Interviewer: The target is the replicative DNA helicase from Gammaproteobacteria.

Target sequence: MKAPLYTDILAICQEIANASNTDNDELRLASCKKLQVLCATNQDSPKDHPLQWEALADFTEDGEQAMDIYEVALATAEKLALPVFTASAYLAMALRQVEFEEKEQALIFANKANDVAQSIESEELKTEITELLSQLTQE

Starting minibinder: QSSVSSSFSAAVATSVVIKRSRLRLFMEYFGDSDDDEEAREFYRAYLQAMEAELEKREKRRKERRKKQ

Backbone model:
């Protein structure tokens, strides 16, 4: 299923990148707010899709808030029967836990991603998940 | 030891943000090979934004460690 808001998400991601590259925190926060509004106004509509929720969570600075948004991405992916995005969201959650040095939590989410990945065809996503698991199980 | 921990977090986050699988996901959900350039442009913009965001979050983590 296509992500109907792809063009809008692309434009916002480009704004976030430009704002970050010029150290313009005001513009970056405004651009992240645009993404939040886009997600909220289209929630549970025909334009809803896990891609925009994962993107919003990826750019949310507060880690606890980001995890809540990833849970919305998970719910949306399950509702639409898009297991590739379910695995992707779990992987993103694991990576967010790595950012906060929460190794045990990161491993939990990476294992959840791996469980879903057993049923998907994307070898690239499977490889990324197993690489993360390998790094998390190293000392 | 904090140096090892910092390298672990930064290296893992950076390597996984550069996800080849997202290009395949975007191609699957944006069309066939004729839409390939749009998917690549989106993926490139997303990676640029994420790399900038992760760099900023890493700087803040390092500042918190210095205060400790």
């Amino acid at each position: 299923m296509k992500a109907p808001l792809y063009t809008d998400i692309l434009a916002i991601c480009q704004e976030i990148a430009n704002a970050s590259n010029t150290d313009n925190d005001e513009l970056r926060l405004a651009s992240c707010k645009k993404l939040q509004v886009l997600c909220a106004t289209n929630q549970d509509s025909p334009k809803d899709h896990p891609l925009q929720w994962e993107a919003l969570a990826d750019f949310t600075e507060d880690g606890e808030q980001a995890m809540d948004i990833y849970e919305v991405a998970l719910a949306t992916a399950e509702k639409l029967a898009l297991p590739v995005f379910t695995a992707s969201a779990y992987l993103a959650m694991a990576l967010r836990q790595v950012e906060f040095e929460e190794k045990e939590q990161a491993l939990i989410f990476a294992n959840k991603a791996n469980d879903v990945a057993q049923s998907i065809e994307s070898e690239e996503l499977k490889t990324e998940i197993t690489e993360l698991l390998s790094q998390l199980t190293q000392e | 030891q904090s140096s090892v921990s910092s390298s672990f977090s930064a290296a893992v986050a950076t390597s996984v943000v550069i996800k080849r699988s997202r290009l395949r996901l975007f191609m699957e959900y944006f069309g066939d090979s004729d839409d390939d350039e749009e998917a690549r442009e989106f993926y490139r913009a997303y990676l640029q934004a994420m790399e900038a965001e992760l760099e900023k979050r890493e700087k803040r983590r390092k500042e918190r460690r210095k205060k400790q």

All structures and effects on binding here are computed predictions, plausible but not measured.

Suppose the binder takes on F42D and Y46H. What happens to binding?

Designer: Predicted binding falls sharply, so the start remains the best design so far. Binder Phe42 rests against target Tyr6, Ile9 and Leu10, while binder Tyr46 lies on target Cys13, Ala55 and Phe59 and hydrogen-bonds to Asp58. After the swaps, the binder has no reliable placement. A carboxylate and a smaller, more polar ring probably suit this greasy surface poorly.

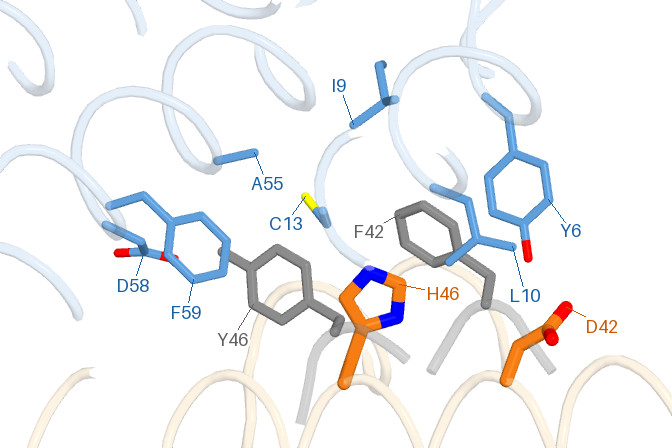
Y46H and F42D near target Tyr6, Leu10, Asp58 and Phe59, with old side chains gray, new ones orange and target residues blue. In every panel, a dashed line is a polar contact in that particular model; the discussion ignores those that don't recur across predictions.

Interviewer: Give a verdict on A39Y, E41M, Y46G and Q48M: tighter, looser or the same?

Designer: Looser, by prediction, with no dependable binding position. Binder Ala39, Glu41 and Gln48 only graze the target to begin with. That makes Y46G the main suspect, since glycine removes a well-packed ring and tends to destabilize a helix, but its effect is not isolated.

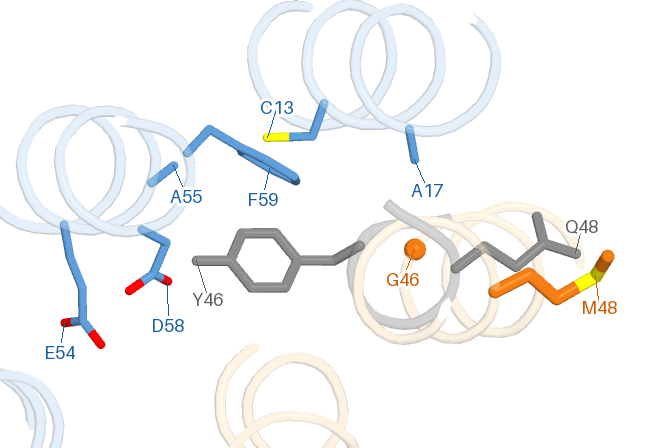
Y46G and Q48M near target Cys13, Ala17, Asp58 and Phe59.

Interviewer: How would binding shift with S15Q, V17R, I18A and K56R?

Designer: It is predicted to strengthen, and all four swaps carry forward. On the binder's first helix, three positions with little or no contact become engaged: Gln15 meets target Leu95, Arg17 pairs with target Glu131, and Ala18 sits against target Leu91 and Glu128. On the second helix, Arg56 keeps the salt bridge to target Asp25 and adds one to Glu61, despite the target's positive Arg28 nearby. Binder Lys19 also gains bridges to target Glu54 and Asp58. Better pairing with an acidic surface may explain the joint gain.

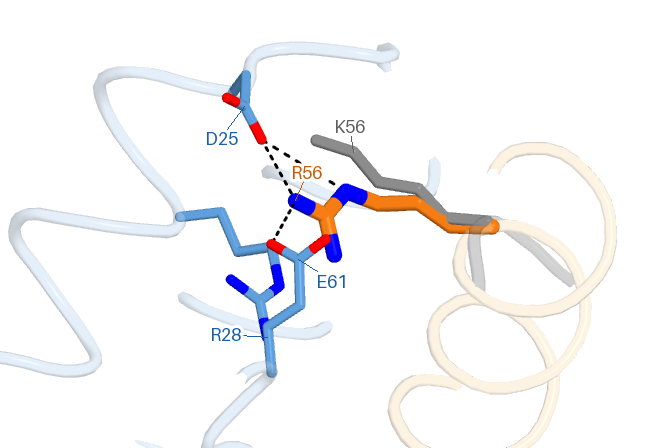
K56R near target Asp25, Arg28 and Glu61.

Interviewer: How would you describe the impact of F8N and L25F?

Designer: Negligible in the prediction, so neither is kept. The binder shifts, and its first helix loses contacts from position 8 to target Glu99, position 25 to target Val84, and Gln15 to target Leu95. The contacts don't explain why this costs so little.

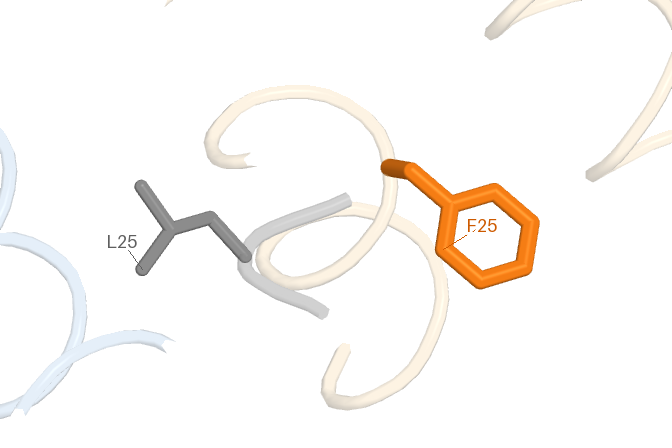
L25F, with the old binder laid onto the new pose and no target residue close enough to draw.

Interviewer: Say R22Y, F42D, A49P and R65H go in. What happens?

Designer: Modelled binding drops far below the best design so far, and no convincing complex forms. Binder Arg22 normally pairs with target Glu54 and hydrogen-bonds to Ser88, binder Phe42 covers target Ile9 and Leu10, and binder Ala49 nestles against target Ile16, Ala17 and Phe59. Binder Arg65 has no lasting contact. The lost salt bridge, an acid on a hydrophobic patch and a proline in mid-helix could each contribute.

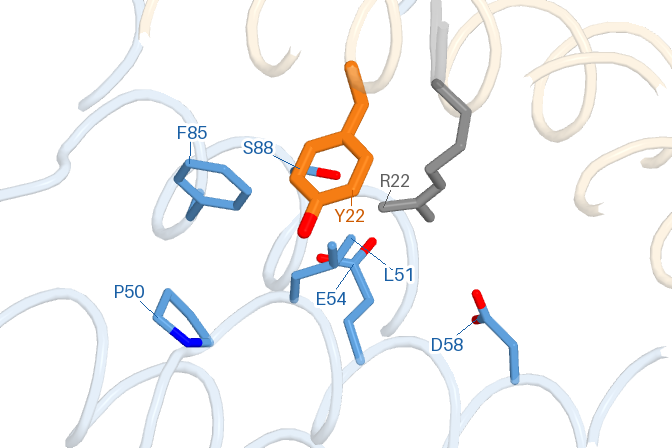
R22Y near target Glu54, Asp58, Phe85 and Ser88.

Interviewer: Tighter, looser or the same with S3P and S21A?

Designer: About the same, as computed, and neither stays. Binder position 3, in a loop, has no stable contact either way. Binder Ala21 keeps serine's contact with target Glu124 and adds Leu125, and binder Phe26 reaches target Tyr6, but this extra packing brings no clear benefit.

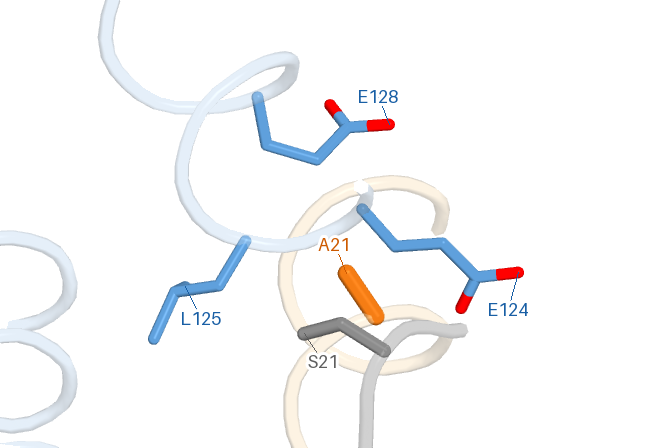
S21A near target Glu124, Leu125 and Glu128.

Interviewer: How would binding respond to M50A and R57E?

Designer: It is expected to weaken greatly, leaving the binder's placement uncertain. Binder Met50 lies on target Asp58 and Phe59. Binder Arg57 hydrogen-bonds to the backbone of target Asp58, leans on Glu61 and pairs with Glu99. Alanine presumably gives up packing, while glutamate puts a negative charge among acids.

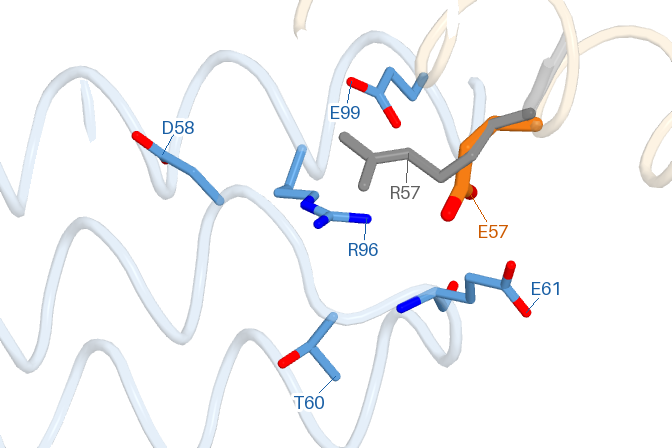
R57E near target Asp58, Glu61, Arg96 and Glu99.

Interviewer: What is the impact of A10L, Q15V, E41I and A49M?

Designer: Negative, the prediction says. Binder positions 10 and 41 stay marginal, and Val15 still meets target Leu95. Binder Met49 trades target Ile16 for Cys13 and Gln14, while binder Glu38 loses target Tyr6 and binder Phe42 loses target Ile9. Extra bulk at 49 may nudge the second helix out of place, though the other swaps could matter.

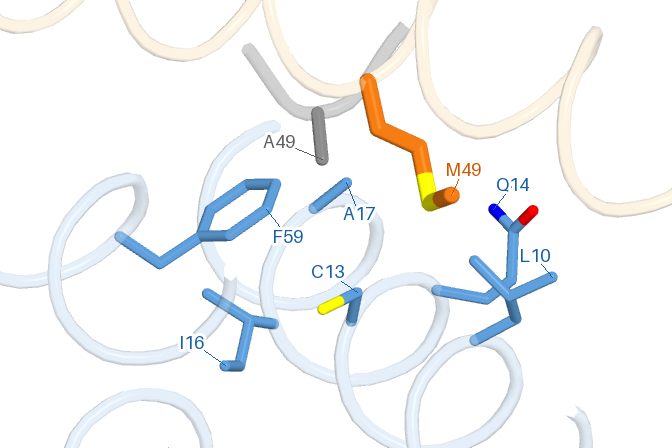
A49M near target Cys13, Gln14, Ile16, Ala17 and Phe59.

Interviewer: What happens if F42I and R56K are introduced?

Designer: Predicted binding decreases. Binder Ile42 holds target Leu10 but no longer reaches Ile9, and binder Glu38 loses target Tyr6. Binder Lys56 gives up arginine's bridges to target Asp25 and Glu61 and merely brushes Ser20 and Asp23. Either the broad ring or arginine's forked, charged tip may be missed.

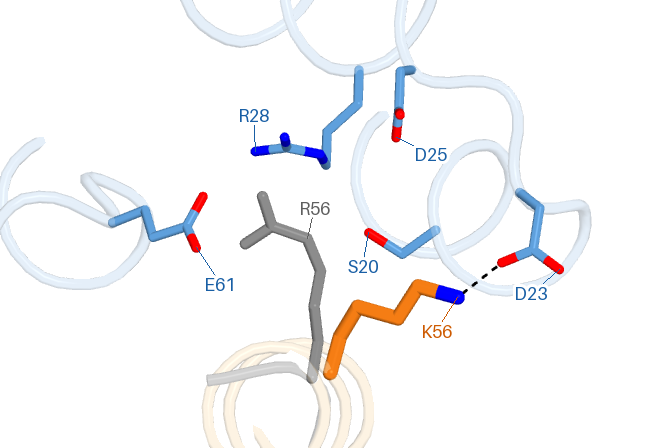
R56K near target Ser20, Asp23, Asp25 and Glu61.

Interviewer: Your verdict on S3N and R57V?

Designer: Looser, as modelled. Binder position 3 still makes no stable contact. Binder Val57 only skims target Glu99, losing arginine's salt bridge there and its hydrogen bond to the target's Asp58 backbone. That is the likelier cause, and new contacts from binder Arg24 to target Glu124 and binder Glu53 to target Ser20 apparently don't compensate.

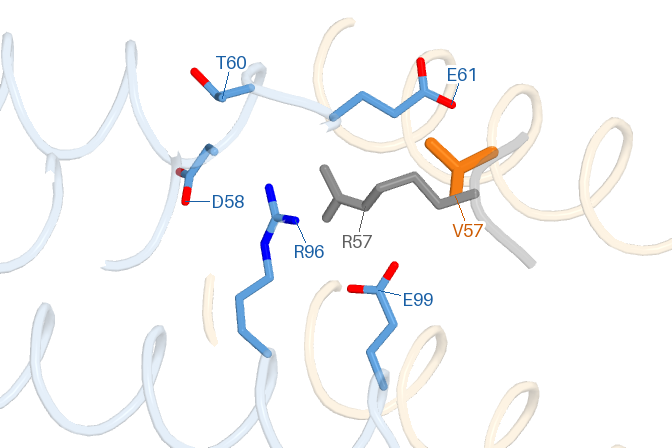
R57V near target Asp58, Glu61 and Glu99.

Interviewer: How would binding move with A18H, E38V, Y46V and E53K?

Designer: It is predicted to weaken severely, with no trustworthy arrangement of the two chains. All four swaps alter contacts. Histidine may crowd binder Ala18's spot against target Leu91 and Glu128, and valines replace binder Glu38 on target Tyr6 and binder Tyr46 on the patch around target Phe59. Binder Glu53 pairs with target Arg28, which lysine would tend to repel. Their shares of the loss can't be separated.

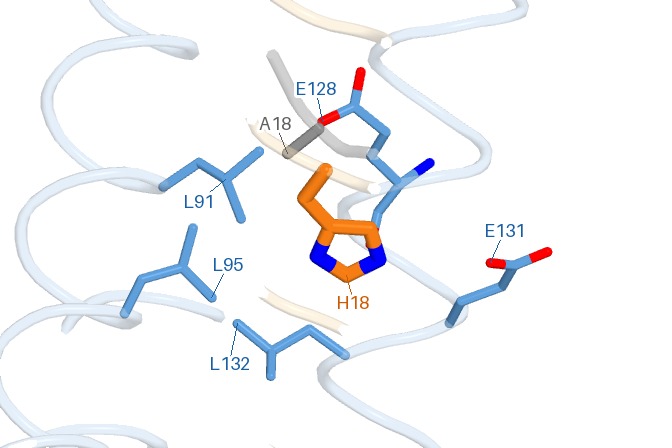
A18H near target Leu91, Leu95 and Glu128.

Interviewer: How would you describe the effect of A49S and R57L?

Designer: Strongly negative in the prediction, and the binder finds no clear seat. Serine brings a hydroxyl to the nonpolar site formed by target Ile16, Ala17 and Phe59. Leucine cannot reproduce arginine's polar bonds to target Asp58 and Glu99. Both mismatches plausibly count.

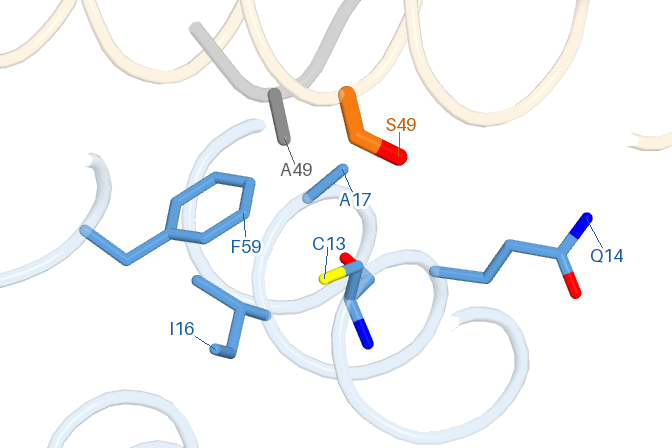
A49S near target Ile16, Ala17 and Phe59.

Interviewer: Suppose the design takes F8V, F26V, A49V and R65V. What happens?

Designer: Computed binding decreases. Binder position 8 loses target Glu99, position 26 moves from target Leu51 to Phe85, and position 65 stays unengaged. Binder Val49 trades target Ile16 for Cys13 and Gln14, and binder Glu38 and Phe42 again lose target Tyr6 and Ile9, respectively. The echo of A49M suggests there is little room at 49.

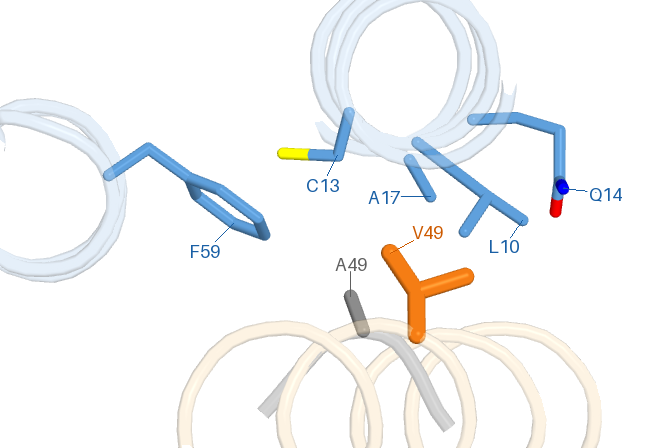
A49V near target Cys13, Gln14, Ala17 and Phe59, with the old binder laid onto the new pose.

Interviewer: R17E and L54I: tighter, looser or the same?

Designer: Much the same, by prediction, so neither is adopted. Binder Glu17 loses arginine's bridge to target Glu131 and hardly meets Glu128, while binder position 54 grazes target Glu99 either way. That bridge seems dispensable.

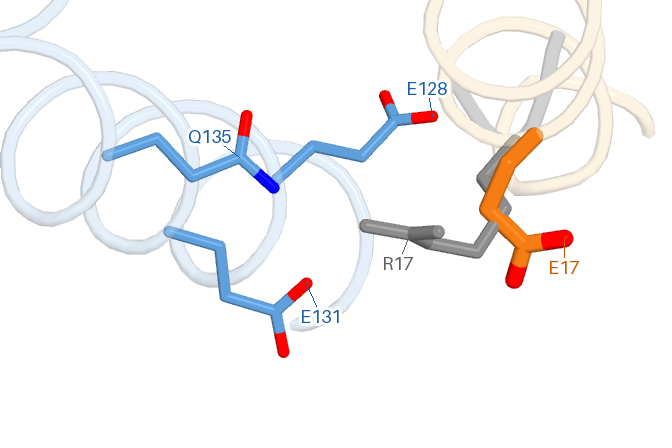
R17E near target Glu128, Glu131 and Gln135.

Interviewer: How would binding shift with Y29E and F30L?

Designer: It is expected to strengthen, making this the best design so far. Binder position 29 stays peripheral, brushing target Met1 instead of His49. In the binder's loop, Leu30 settles on target Lys2, which phenylalanine only skims. Binder Asp36 now forms a salt bridge with that lysine, binder Ala39 rests against it, and binder Asp35 gains a backbone hydrogen bond to target Tyr6. Shedding the two rings may let this region approach the target's N-terminus.

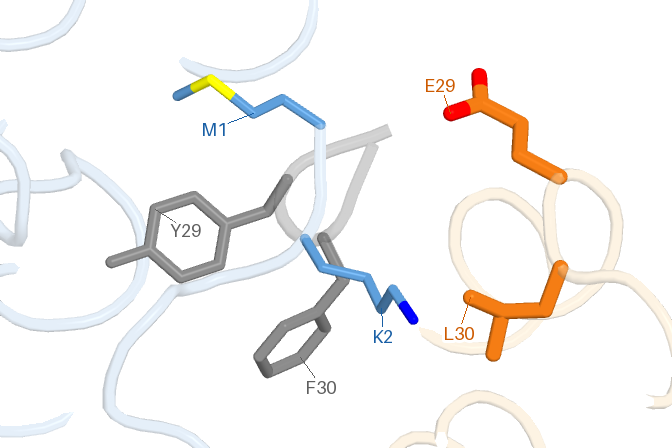
Y29E and F30L near target Met1 and Lys2, with the old binder laid onto the new pose.

Interviewer: What impact do T14Q and F26Y have?

Designer: A positive one, as modelled, and both carry forward. Binder Thr14 scarcely reaches target Leu95 and Gln135, whereas the longer Gln14 lies against the first and hydrogen-bonds to the second. Binder Tyr26 keeps target Leu51 and Phe85 but loses Val84. The contacts point toward glutamine's reach, though neither swap is seen alone.

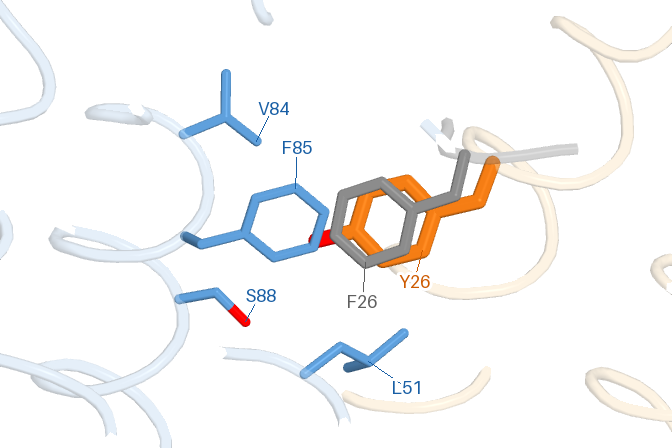
F26Y near target Leu51, Val84, Phe85 and Ser88.

Interviewer: And what happens with D35L and R65S?

Designer: Predicted binding falls steeply, so both are discarded. Binder position 65 has no lasting contact before or after, while Leu35 loses the backbone hydrogen bond to target Tyr6. Binder Glu38 and Ala39 lose their packing against target Thr7 and Lys2, respectively, and binder Gln14 loses its bond to target Gln135. New contacts, including binder Arg22 with target Glu54, don't make up for it. Aspartate often stabilizes the start of a helix, so binder Asp35 may hold this region in shape.

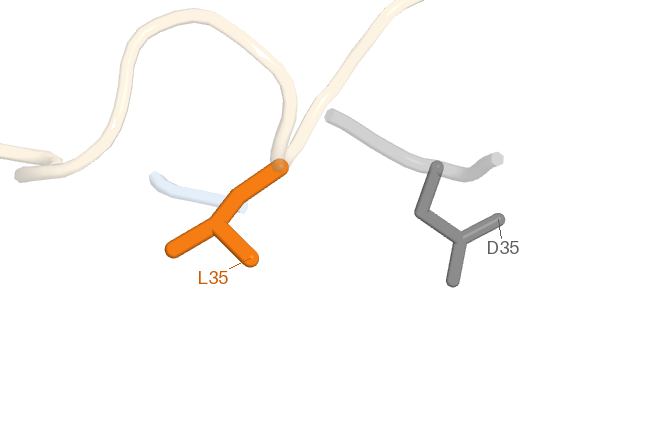
D35L, with the old binder laid onto the new pose and no target residue close enough to draw.

Interviewer: Which design comes out best overall?

Designer: The one carrying T14Q, S15Q, V17R, I18A, F26Y, Y29E, F30L and K56R. It is predicted to bind far better than the start, with a confidently modelled interface.

Final sequence: QSSVSSSFSAAVAQQVRAKRSRLRLYMEELGDSDDDEEAREFYRAYLQAMEAELERREKRRKERRKKQ

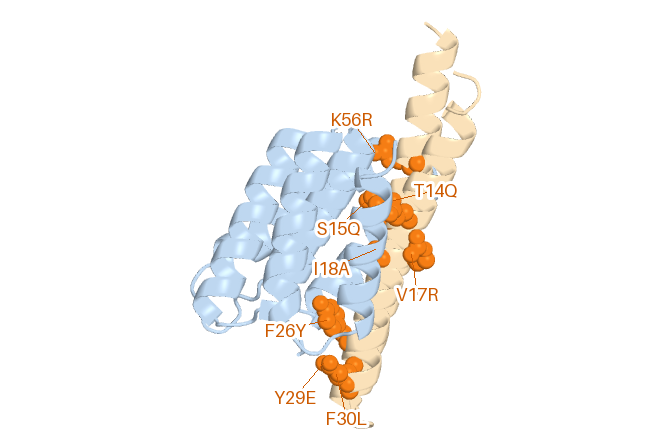
The whole final complex, with the target pale blue, the binder pale orange and side chains that differ from the start as orange spheres.

Interviewer: What does this target want from a binder?

Designer: The predictions favor a hydrophobic center on the binder's second helix: aromatic Phe42 against target Tyr6, Ile9 and Leu10, then Tyr46, a small Ala49 and Met50 around target Phe59. Further along, they favor matched charges, with binder Glu53 facing target Arg28, and binder Arg56 and Arg57 reaching target Asp25, Glu61 and Glu99.

On the first helix, the favored design has glutamines at 14 and 15 over target Leu95, a small residue at 18, Lys19 between target Glu54 and Asp58, and a ring at 26 against target Leu51 and Phe85. Around the turn, binder Glu29 and Leu30 are favored together, with Asp35 and Asp36 engaging the target's N-terminal end.

Designs fare worse in the predictions when they lose the ring at binder position 42 or 46, or replace Ala49, Arg57 or Asp35. Since the swaps all come in groups, these preferences are inferences, firmest at 42, 46, 49 and 57, where different substitutions agree.